The target was a bacterial thiamine-phosphate synthase.

Target sequence: MKSFKIYLVASKGEKSESEFLNILEASLKAKIDILQLREKNLSTLEFYKLALKVKTLCEKYNTAFVINDRIDIAMAVNADGVHIGQKDMPLKKARELLGEDKIIGLTINHKSELANIQDATYLGVGAVFATPSKQDCAILGIDGLKEISNLSTLPIVAIGGIDETNLNLLKDCNIQGIAVIRAIMQASDPYMATLNLRSNFDKTFIGK

Starting minibinder: SDDEARFDRALDDLFDGDPSALPRLAAAARRLREVHGDLISPILRALFQQRGEDPDGWLAAVDAEIERQ

Predicted complex (target, then binder):
């Protein structure tokens, strides 16, 4: 139902808050489909305050907003949902807490993890390519992504090292979107980077 | 900030069953309310609800401990 074609995963990192929010707003103006806020080193209150600001910005552009890992933060700011991994809160419990209407994304790194996915909205499948953003993650490659995407009963968002130079290599994979971090967050022009990714996605997956 | 770190540590200790954690959580929450206003109640409600706890009961317990101090 929801579109996941261009999915931004964003962390503030060393950027100032104003620089961070400006990058997000540029990508939102370029019509990303969904934004995940991902913070690993913020205190609970720091993450909550940032999440409120990012949610307000996403609402301005009518873009779905999810929180990485922290279901409590997602509940506290009334985000549109969460994205969780295999070591986070169990999927069934996350669905109980969030209800039927919230988005729950689930990370899949191996086909064996497909056994119990029915409470998720979509699967994030990766890492497809090597990436500095997730250096300790096993690399699936194109063949691994293809296998998992053909077995899945849920929409697939491919993640890990994807940018405009390699997106076309995924043309034979049964995916509904790509998630990027650096391709937008470190672009000199995040607006144009977003438009280019969408154009390349649409060309690669004609008829999908 | 130091108060945000104390808040997080007191929460962890409370959820680990440390009986001394509630006074520390209340003290941190009071200081954070002084700086940030009413941002703390939604956070605490979500945290207790996530744990399967009665969030209204726990918020009342935190507020009562603040008044005691």
């Amino acid at each position: 139902m929801k579109s996941f074609k261009i999915y931004l995963v964003a962390s503030k990192g060393e950027k100032s808050e104003s620089e961070f929010l400006n990058i997000l707003e540029a990508s939102l103006k370029a019509k990303i489909d969904i934004l995940q806020l991902r913070e690993k080193n913020l205190s609970t209150l720091e993450f909550y305050k940032l999440a409120l600001k990012v949610k307000t910005l996403c609402e301005k552009y009518n873009t779905a907003f999810v929180i990485n890992d922290r279901i409590d933060i997602a509940m506290a700011v009334n985000a549109d949902g969460v994205h969780i991994g295999q070591k986070d809160m169990p999927l069934k419990k996350a669905r109980e807490l969030l209800g039927e209407d919230k988005i729950i994304g689930l990370t899949i790194n191996h086909k064996s993890e497909l056994a119990n996915i029915q409470d998720a909205t979509y699967l994030g499948v990766g890492a497809v390519f090597a990436t500095p953003s997730k250096q300790d993650c096993a690399i699936l490659g194109i063949d691994g992504l293809k296998e998992i995407s053909n077995l899945s009963t849920l929409p697939i968002v491919a993640i890990g090292g994807i940018d405009e130079t390699n997106l076309n290599l995924l043309k034979d994979c049964n995916i509904q979107g790509i998630a990027v971090i650096r391709a937008i967050m470190q672009a000199s022009d995040p607006y144009m980077a977003t438009l280019n990714l969408r154009s390349n996605f649409d060309k690669t997956f004609i008829g999908k | 900030s130091d108060d945000e770190a104390r808040f997080d540590r007191a929460l962890d200790d409370l959820f680990d069953g440390d009986p001394s954690a509630l006074p520390r959580l209340a003290a941190a929450a009071r200081r954070l309310r002084e700086v940030h206003g009413d941002l703390i109640s939604p956070i605490l409600r979500a945290l207790f609800q996530q744990r399967g706890e009665d969030p209204d009961g726990w918020l009342a317990a935190v507020d009562a401990e603040i008044e005691r101090q």

All structures and binding effects described here were computed rather than measured, and they may be mistaken.

## Mutant 1: Glu4Arg/Pro42Arg/Leu47Ala

On the binder's first helix, Glu4 hydrogen-bonded to target Ser43, lay against Leu45 and formed a salt bridge with Lys49, though it sat near the like-charged Glu46. On the third helix, Pro42 grazed target Tyr48 and Ala76, and Leu47 rested on target Asp72. Predicted affinity decreased sharply, and no reliable complex emerged. Reversing the charge beside target Lys49 may have contributed, but the three mutations could not be separated.

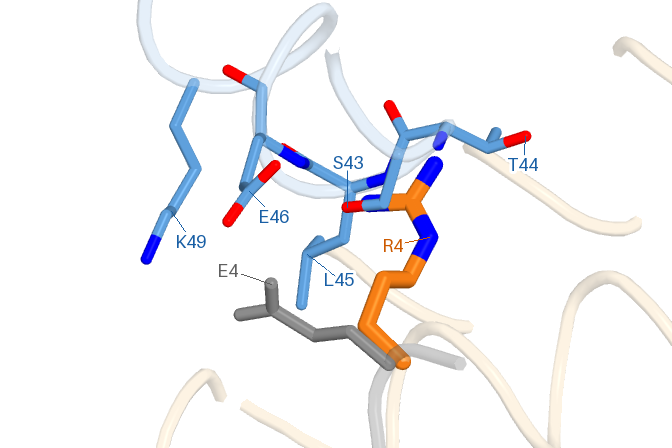
Glu4Arg overlaid on the earlier pose near target Ser43, Glu46 and Lys49, with the old side chain gray, the new one orange and target residues blue. These views use one predicted model apiece and draw its polar contacts as dashes; some don't hold up in repeat predictions, and the text doesn't count them.

## Mutant 2: Leu47Val

Leu47, lying against target Asp72, was shortened to a β-branched valine. This mutant came out ahead in the prediction and became the incumbent. Val47 kept the contact, binder Phe7 gained packing against target Leu45, and the Leu39 backbone gained a hydrogen bond to target Tyr48, while Glu4 lost its bond to target Ser43. The smaller side chain perhaps let the helices settle more snugly.

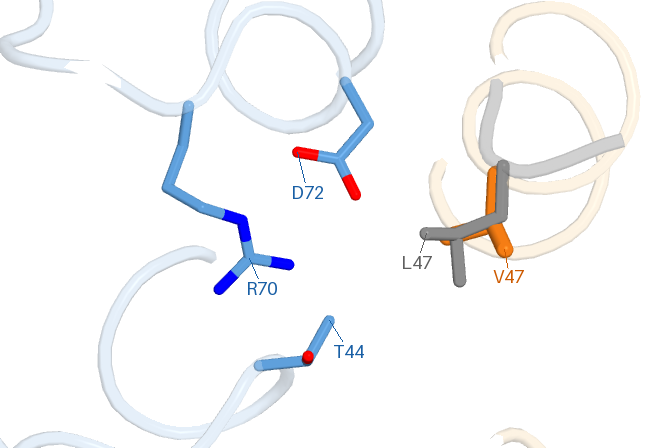
Leu47Val beside target Thr44, Arg70 and Asp72.

## Mutant 3: Val35Glu

Val35, on the second helix, had no lasting contact with the target. Replacing it with glutamate left predicted affinity essentially unchanged, and the mutation was not kept. Glu35 found no steady partner either, which probably explained the indifference.

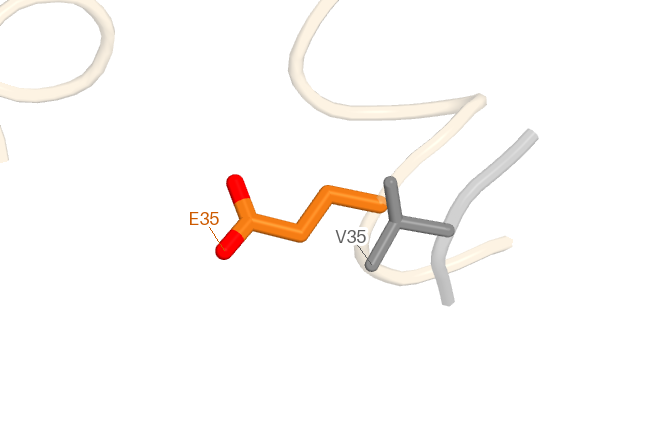
Val35Glu, with no target residue near enough to draw.

## Mutant 4: Ala5Glu/Pro42Arg/Gln49Glu

Ala5, on the first helix, made no regular contact. On the third, Pro42 brushed target Tyr48 and Ala76, and Gln49 just reached target Met75 and Leu97. The result was a large predicted loss, with no convincing binding mode. Two of the new charges would have faced largely nonpolar surface, a plausible cost. Pro42Arg had now appeared in two losing mutants, though never alone.

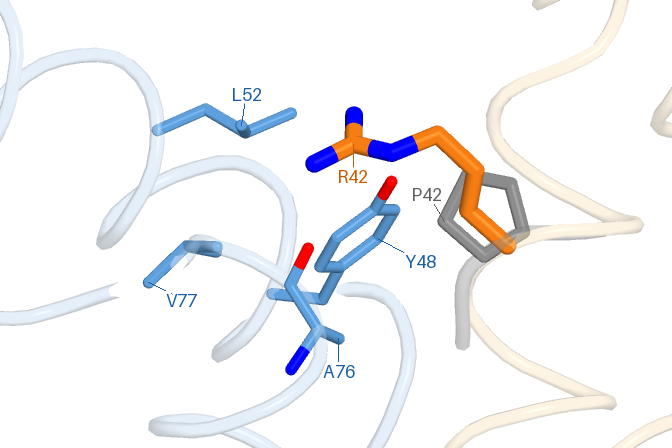
Pro42Arg superposed on the earlier pose, with target Tyr48, Leu52, Ala76 and Val77.

## Mutant 5: Glu4Leu/Gln49Leu

Leucines replaced Glu4, which touched target Leu45 and paired with Lys49, and Gln49, which skimmed target Met75 and Leu97. The pair was expected to reduce affinity greatly, and the binder could not be placed with confidence. Leucine cannot make the salt bridge, and any added hydrophobic contact apparently did not compensate, but either mutation could have been responsible.

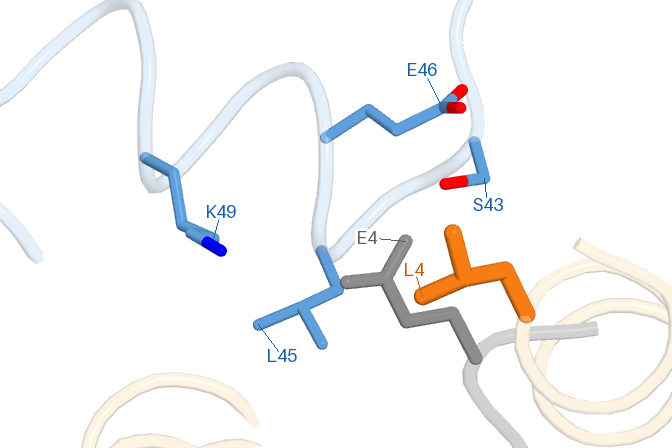
Glu4Leu near target Ser43, Leu45, Glu46 and Lys49.

## Mutant 6: Ile43Phe/Gln50Lys

Both positions lay on the third helix. Ile43 nestled among target Thr44, Tyr48, Ile73 and Ala76, while Gln50 hydrogen-bonded to the backbone of target Asp72 and leaned on that residue and Met89. The mutant came out far behind in the prediction, without a dependable pose. The phenyl ring may have been too large for the hollow, and lysine, despite the nearby acid, may have failed to reproduce the amide's hydrogen bond.

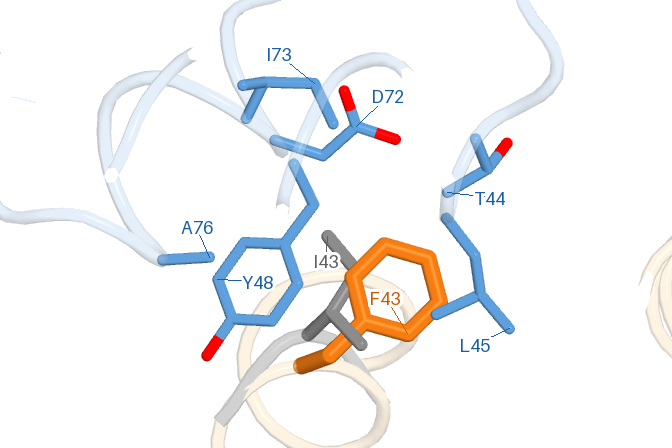
Ile43Phe overlaid on the earlier pose among target Thr44, Tyr48, Ile73 and Ala76.

## Mutant 7: Glu4Lys/Leu39Lys/Gln50Tyr

In the incumbent, Glu4 paired with target Lys49, the Leu39 backbone bonded to target Tyr48, and Gln50 bonded to the backbone of target Asp72. Predicted affinity fell steeply, and no credible complex remained. Two added lysines near target Lys49 could have been repulsive, and tyrosine was a bulky substitute for glutamine.

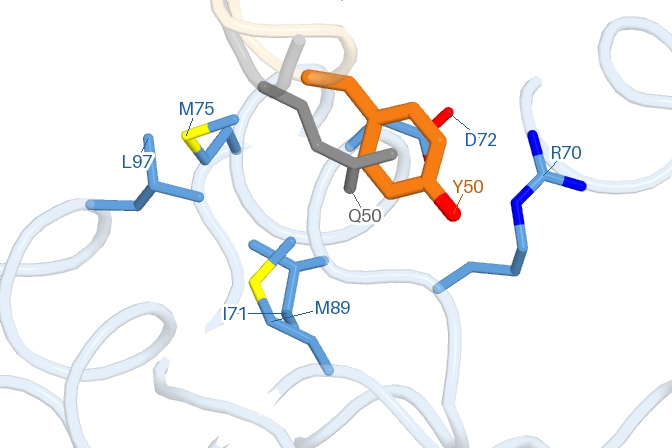
Gln50Tyr placed on the earlier pose near target Asp72, Met75 and Met89.

## Mutant 8: Val35Glu/His36Tyr/Val62Ile

His36, on the second helix, only grazed target Lys49, and neither its neighbour Val35 nor Val62 on the fourth helix made steady contact. Together the mutations gave a predicted gain, and all three were carried forward. Tyr36 still just brushed target Lys49 and the other two found no lasting partner, so the contacts did not explain the result. Since Val35Glu alone had been neutral, the benefit probably involved Tyr36, Ile62 or the combination.

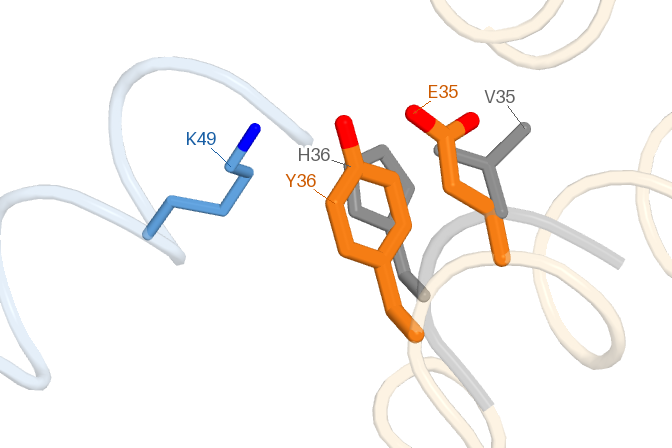
His36Tyr and Val35Glu beside target Lys49.

## Mutant 9: Leu39Gly/Pro42Glu

Early in the third helix, Leu39 lay against target Leu52 and bonded through its backbone to Tyr48, while Pro42 lightly touched target Tyr48 and Ala76. A large predicted loss followed, and the docking became uncertain. Glycine removed a hydrophobic side chain and may have loosened the helix, while glutamate would have put a charge at the edge of a nonpolar patch.

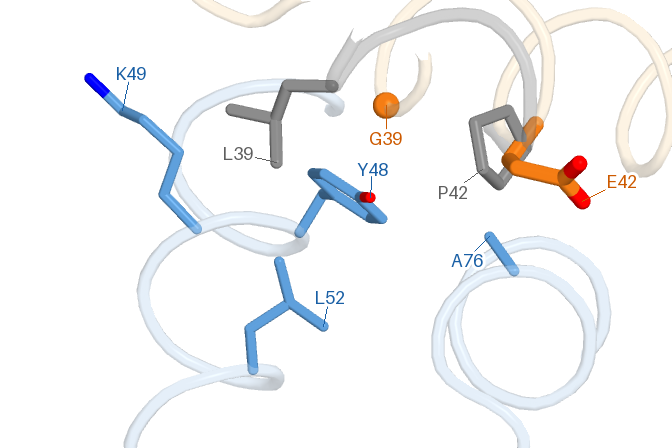
Leu39Gly and Pro42Glu with target Tyr48, Lys49, Leu52 and Ala76.

## Mutant 10: Leu39His/Ala46Lys/Gln50Glu

These mutations ran along the third helix, where Leu39 met target Tyr48 and Leu52, Ala46 fitted against target Asp72, Met75 and Ala76, and Gln50 engaged target Asp72 and Met89. In the prediction this mutant finished far behind the incumbent, with no trustworthy placement. There was probably little room for lysine in place of Ala46, and Glu50 would have brought a negative charge up to target Asp72.

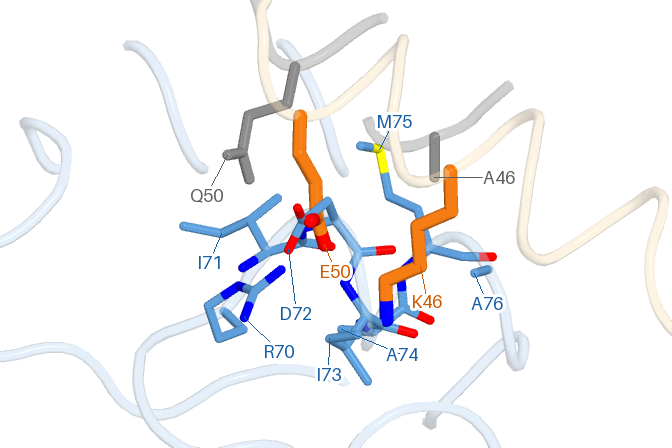
Gln50Glu and Ala46Lys superposed on the earlier pose, with target Asp72, Met75 and Ala76.

## Mutant 11: Ser1Gln/Asp8Leu/Val47Ala

Ser1, at the binder's N-terminus, had no stable contact. Asp8, on the first helix, hydrogen-bonded to target Ser43 and the backbone of Leu45, and Val47 rested on target Asp72. Predicted affinity decreased markedly, leaving no well-defined complex. Aspartate is well suited to the exposed backbone amides at the start of a helix, as on the target here, and leucine cannot accept those bonds. Ala47 may also have been too small to preserve the packing.

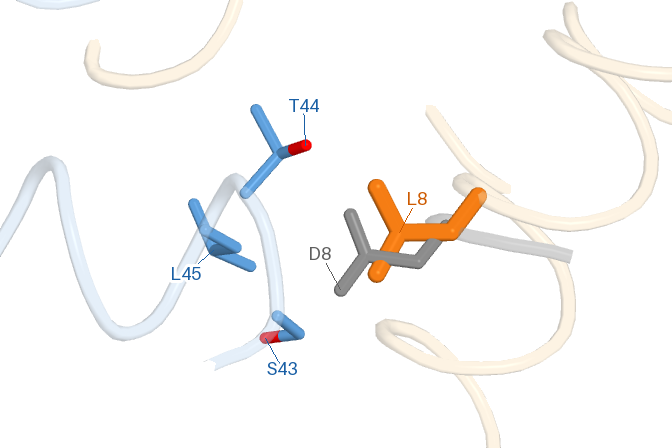
Asp8Leu next to target Ser43, Thr44 and Leu45.

## Mutant 12: Asp8Phe/Pro42Gln

Phenylalanine replaced Asp8, the partner of target Ser43 and Leu45, and glutamine replaced Pro42, at the fringe of target Tyr48 and Ala76. This was expected to reduce affinity severely. The binder adopted a different pose, with Phe8 against target Thr44 and Gln42 making no steady contact. Losing the aspartate's hydrogen bonds may have released the original orientation.

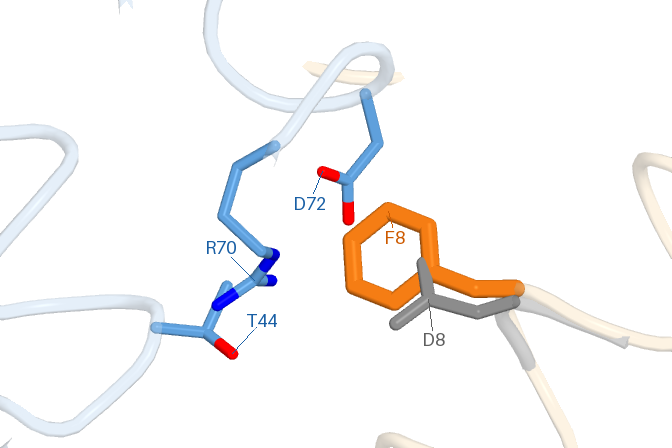
Asp8Phe with the old binder overlaid on the new pose, near target Thr44, Arg70 and Asp72.

## Mutant 13: Glu34Ala/Ser41Pro

Neither Glu34 on the second helix nor Ser41 on the third touched the target consistently. Predicted affinity increased greatly, and this mutant became the incumbent. The new residues made no steady contact either, but the interface shifted. Asp8 gained packing and a hydrogen bond with target Thr44. Glu4 came against target Glu46 and gave up Leu45 and the Lys49 salt bridge, and Leu39 lost its backbone bond to target Tyr48. Neither of those polar links was therefore indispensable. The effect was presumably indirect, perhaps through proline stiffening the early part of the third helix or alanine stabilizing the second.

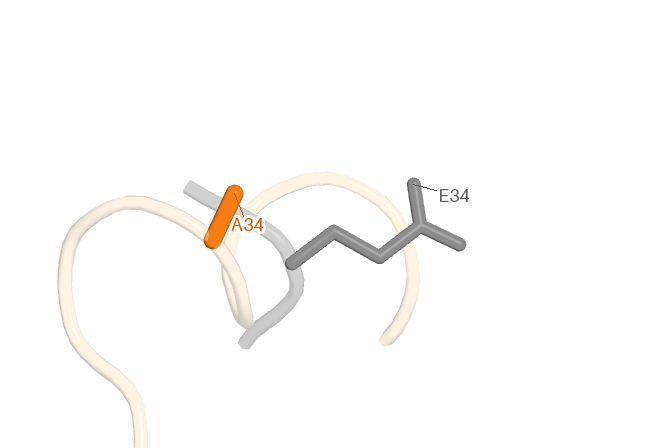
Glu34Ala with the old binder overlaid on the new pose and no target residue within drawing range.

## Mutant 14: Ile43Leu

Ile43, seated against target Thr44, Tyr48 and Ile73, was exchanged for its isomer. That alone produced a large predicted loss. Leu43 still touched target Thr44 and Tyr48 but traded Ile73 for Leu45. Asp8 lost its hydrogen bonds to target Thr44 and bonded to Ser43 instead, and Glu4 returned to target Leu45 and Lys49. Shape seemed to matter beyond hydrophobicity here, since moving a branch point apparently disturbed the first helix as well.

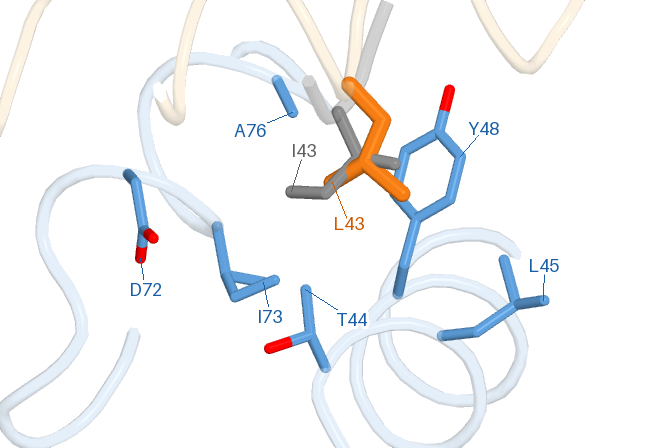
Ile43Leu among target Thr44, Leu45, Tyr48 and Ile73.

## Mutant 15: Glu4Leu/Asp8Leu/Val47Ala

Glu4 lay against target Ser43 and Glu46, Asp8 bonded to the side chain and backbone of target Thr44, and Val47 met target Asp72. The mutant trailed the incumbent badly in the prediction and had no reliable pose. The leucines would have faced polar groups they could not satisfy. As Glu4 no longer held a salt bridge, Asp8 looked the more serious loss, although trimming Val47 could have contributed.

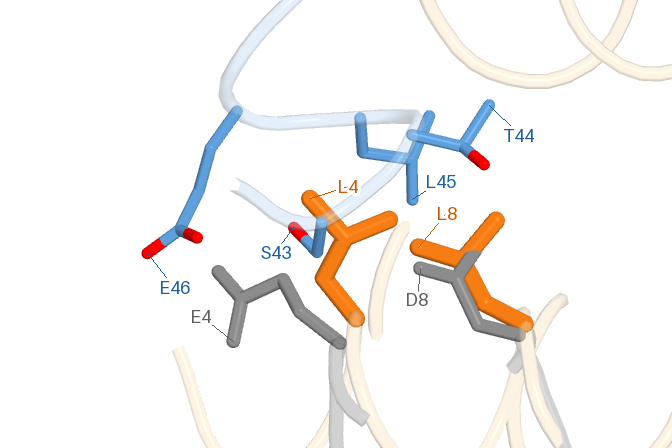
Asp8Leu and Glu4Leu placed on the earlier pose, with target Ser43, Thr44, Leu45 and Glu46.

## Mutant 16: Asp8Leu/Leu39Phe

Asp8, bonded to target Thr44, was mutated together with Leu39, which nestled against target Tyr48 and Leu52. Predicted affinity dropped sharply, and no convincing complex was found. This fitted a need for the aspartate's hydrogen bonds, but Phe39 might also have crowded its site.

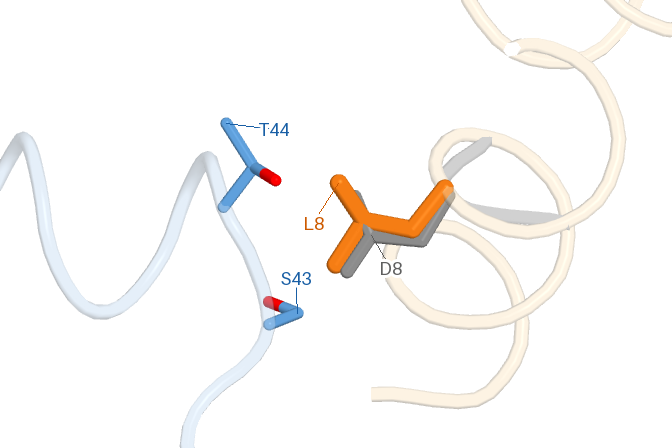
Asp8Leu superposed on the earlier pose beside target Ser43 and Thr44.

## The best design and what the predictions favored

Mutant 13 was the best overall, far ahead of the starting design in predicted affinity and with a confidently modelled interface. It carried Glu34Ala/Val35Glu/His36Tyr/Ser41Pro/Leu47Val/Val62Ile.

Final sequence: SDDEARFDRALDDLFDGDPSALPRLAAAARRLRAEYGDLIPPILRAVFQQRGEDPDGWLAAIDAEIERQ

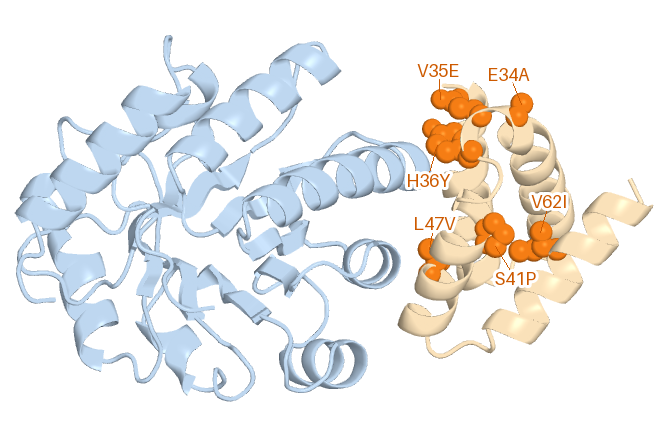
The whole final complex, with the target pale blue, the binder pale orange and the side chains that differ from the start as orange spheres.

The predictions favored a closely fitted, mostly aliphatic face on the binder's third helix. Leu39 covered target Tyr48 and Leu52, Ile43 reached target Thr44, Tyr48 and Ile73, the small Ala46 sat against target Asp72, Met75 and Ala76, and Val47 met target Asp72. The firmest evidence came from single mutations at binder positions 43 and 47, where the β-branched residue beat leucine each time.

Polar anchors flanked that face, with Asp8 bonding to target Thr44 and the Gln50 amide to the backbone of target Asp72. Every mutant that replaced either suffered a large predicted loss, though each carried other mutations too. In the final model, binder Phe7, Leu32 and Tyr36 surrounded target Leu45, while target Lys49 lay against binder Tyr36 and formed a salt bridge with Glu35.

The predictions argued against hydrophobic replacements for Asp8 and against added bulk or charge along the third helix's contact face. Combinations that altered Glu4 or Pro42, or cut position 47 to alanine, also fared poorly. They favored keeping the snug core and both anchors, and seeking further gains at the rim and in the scaffold behind it.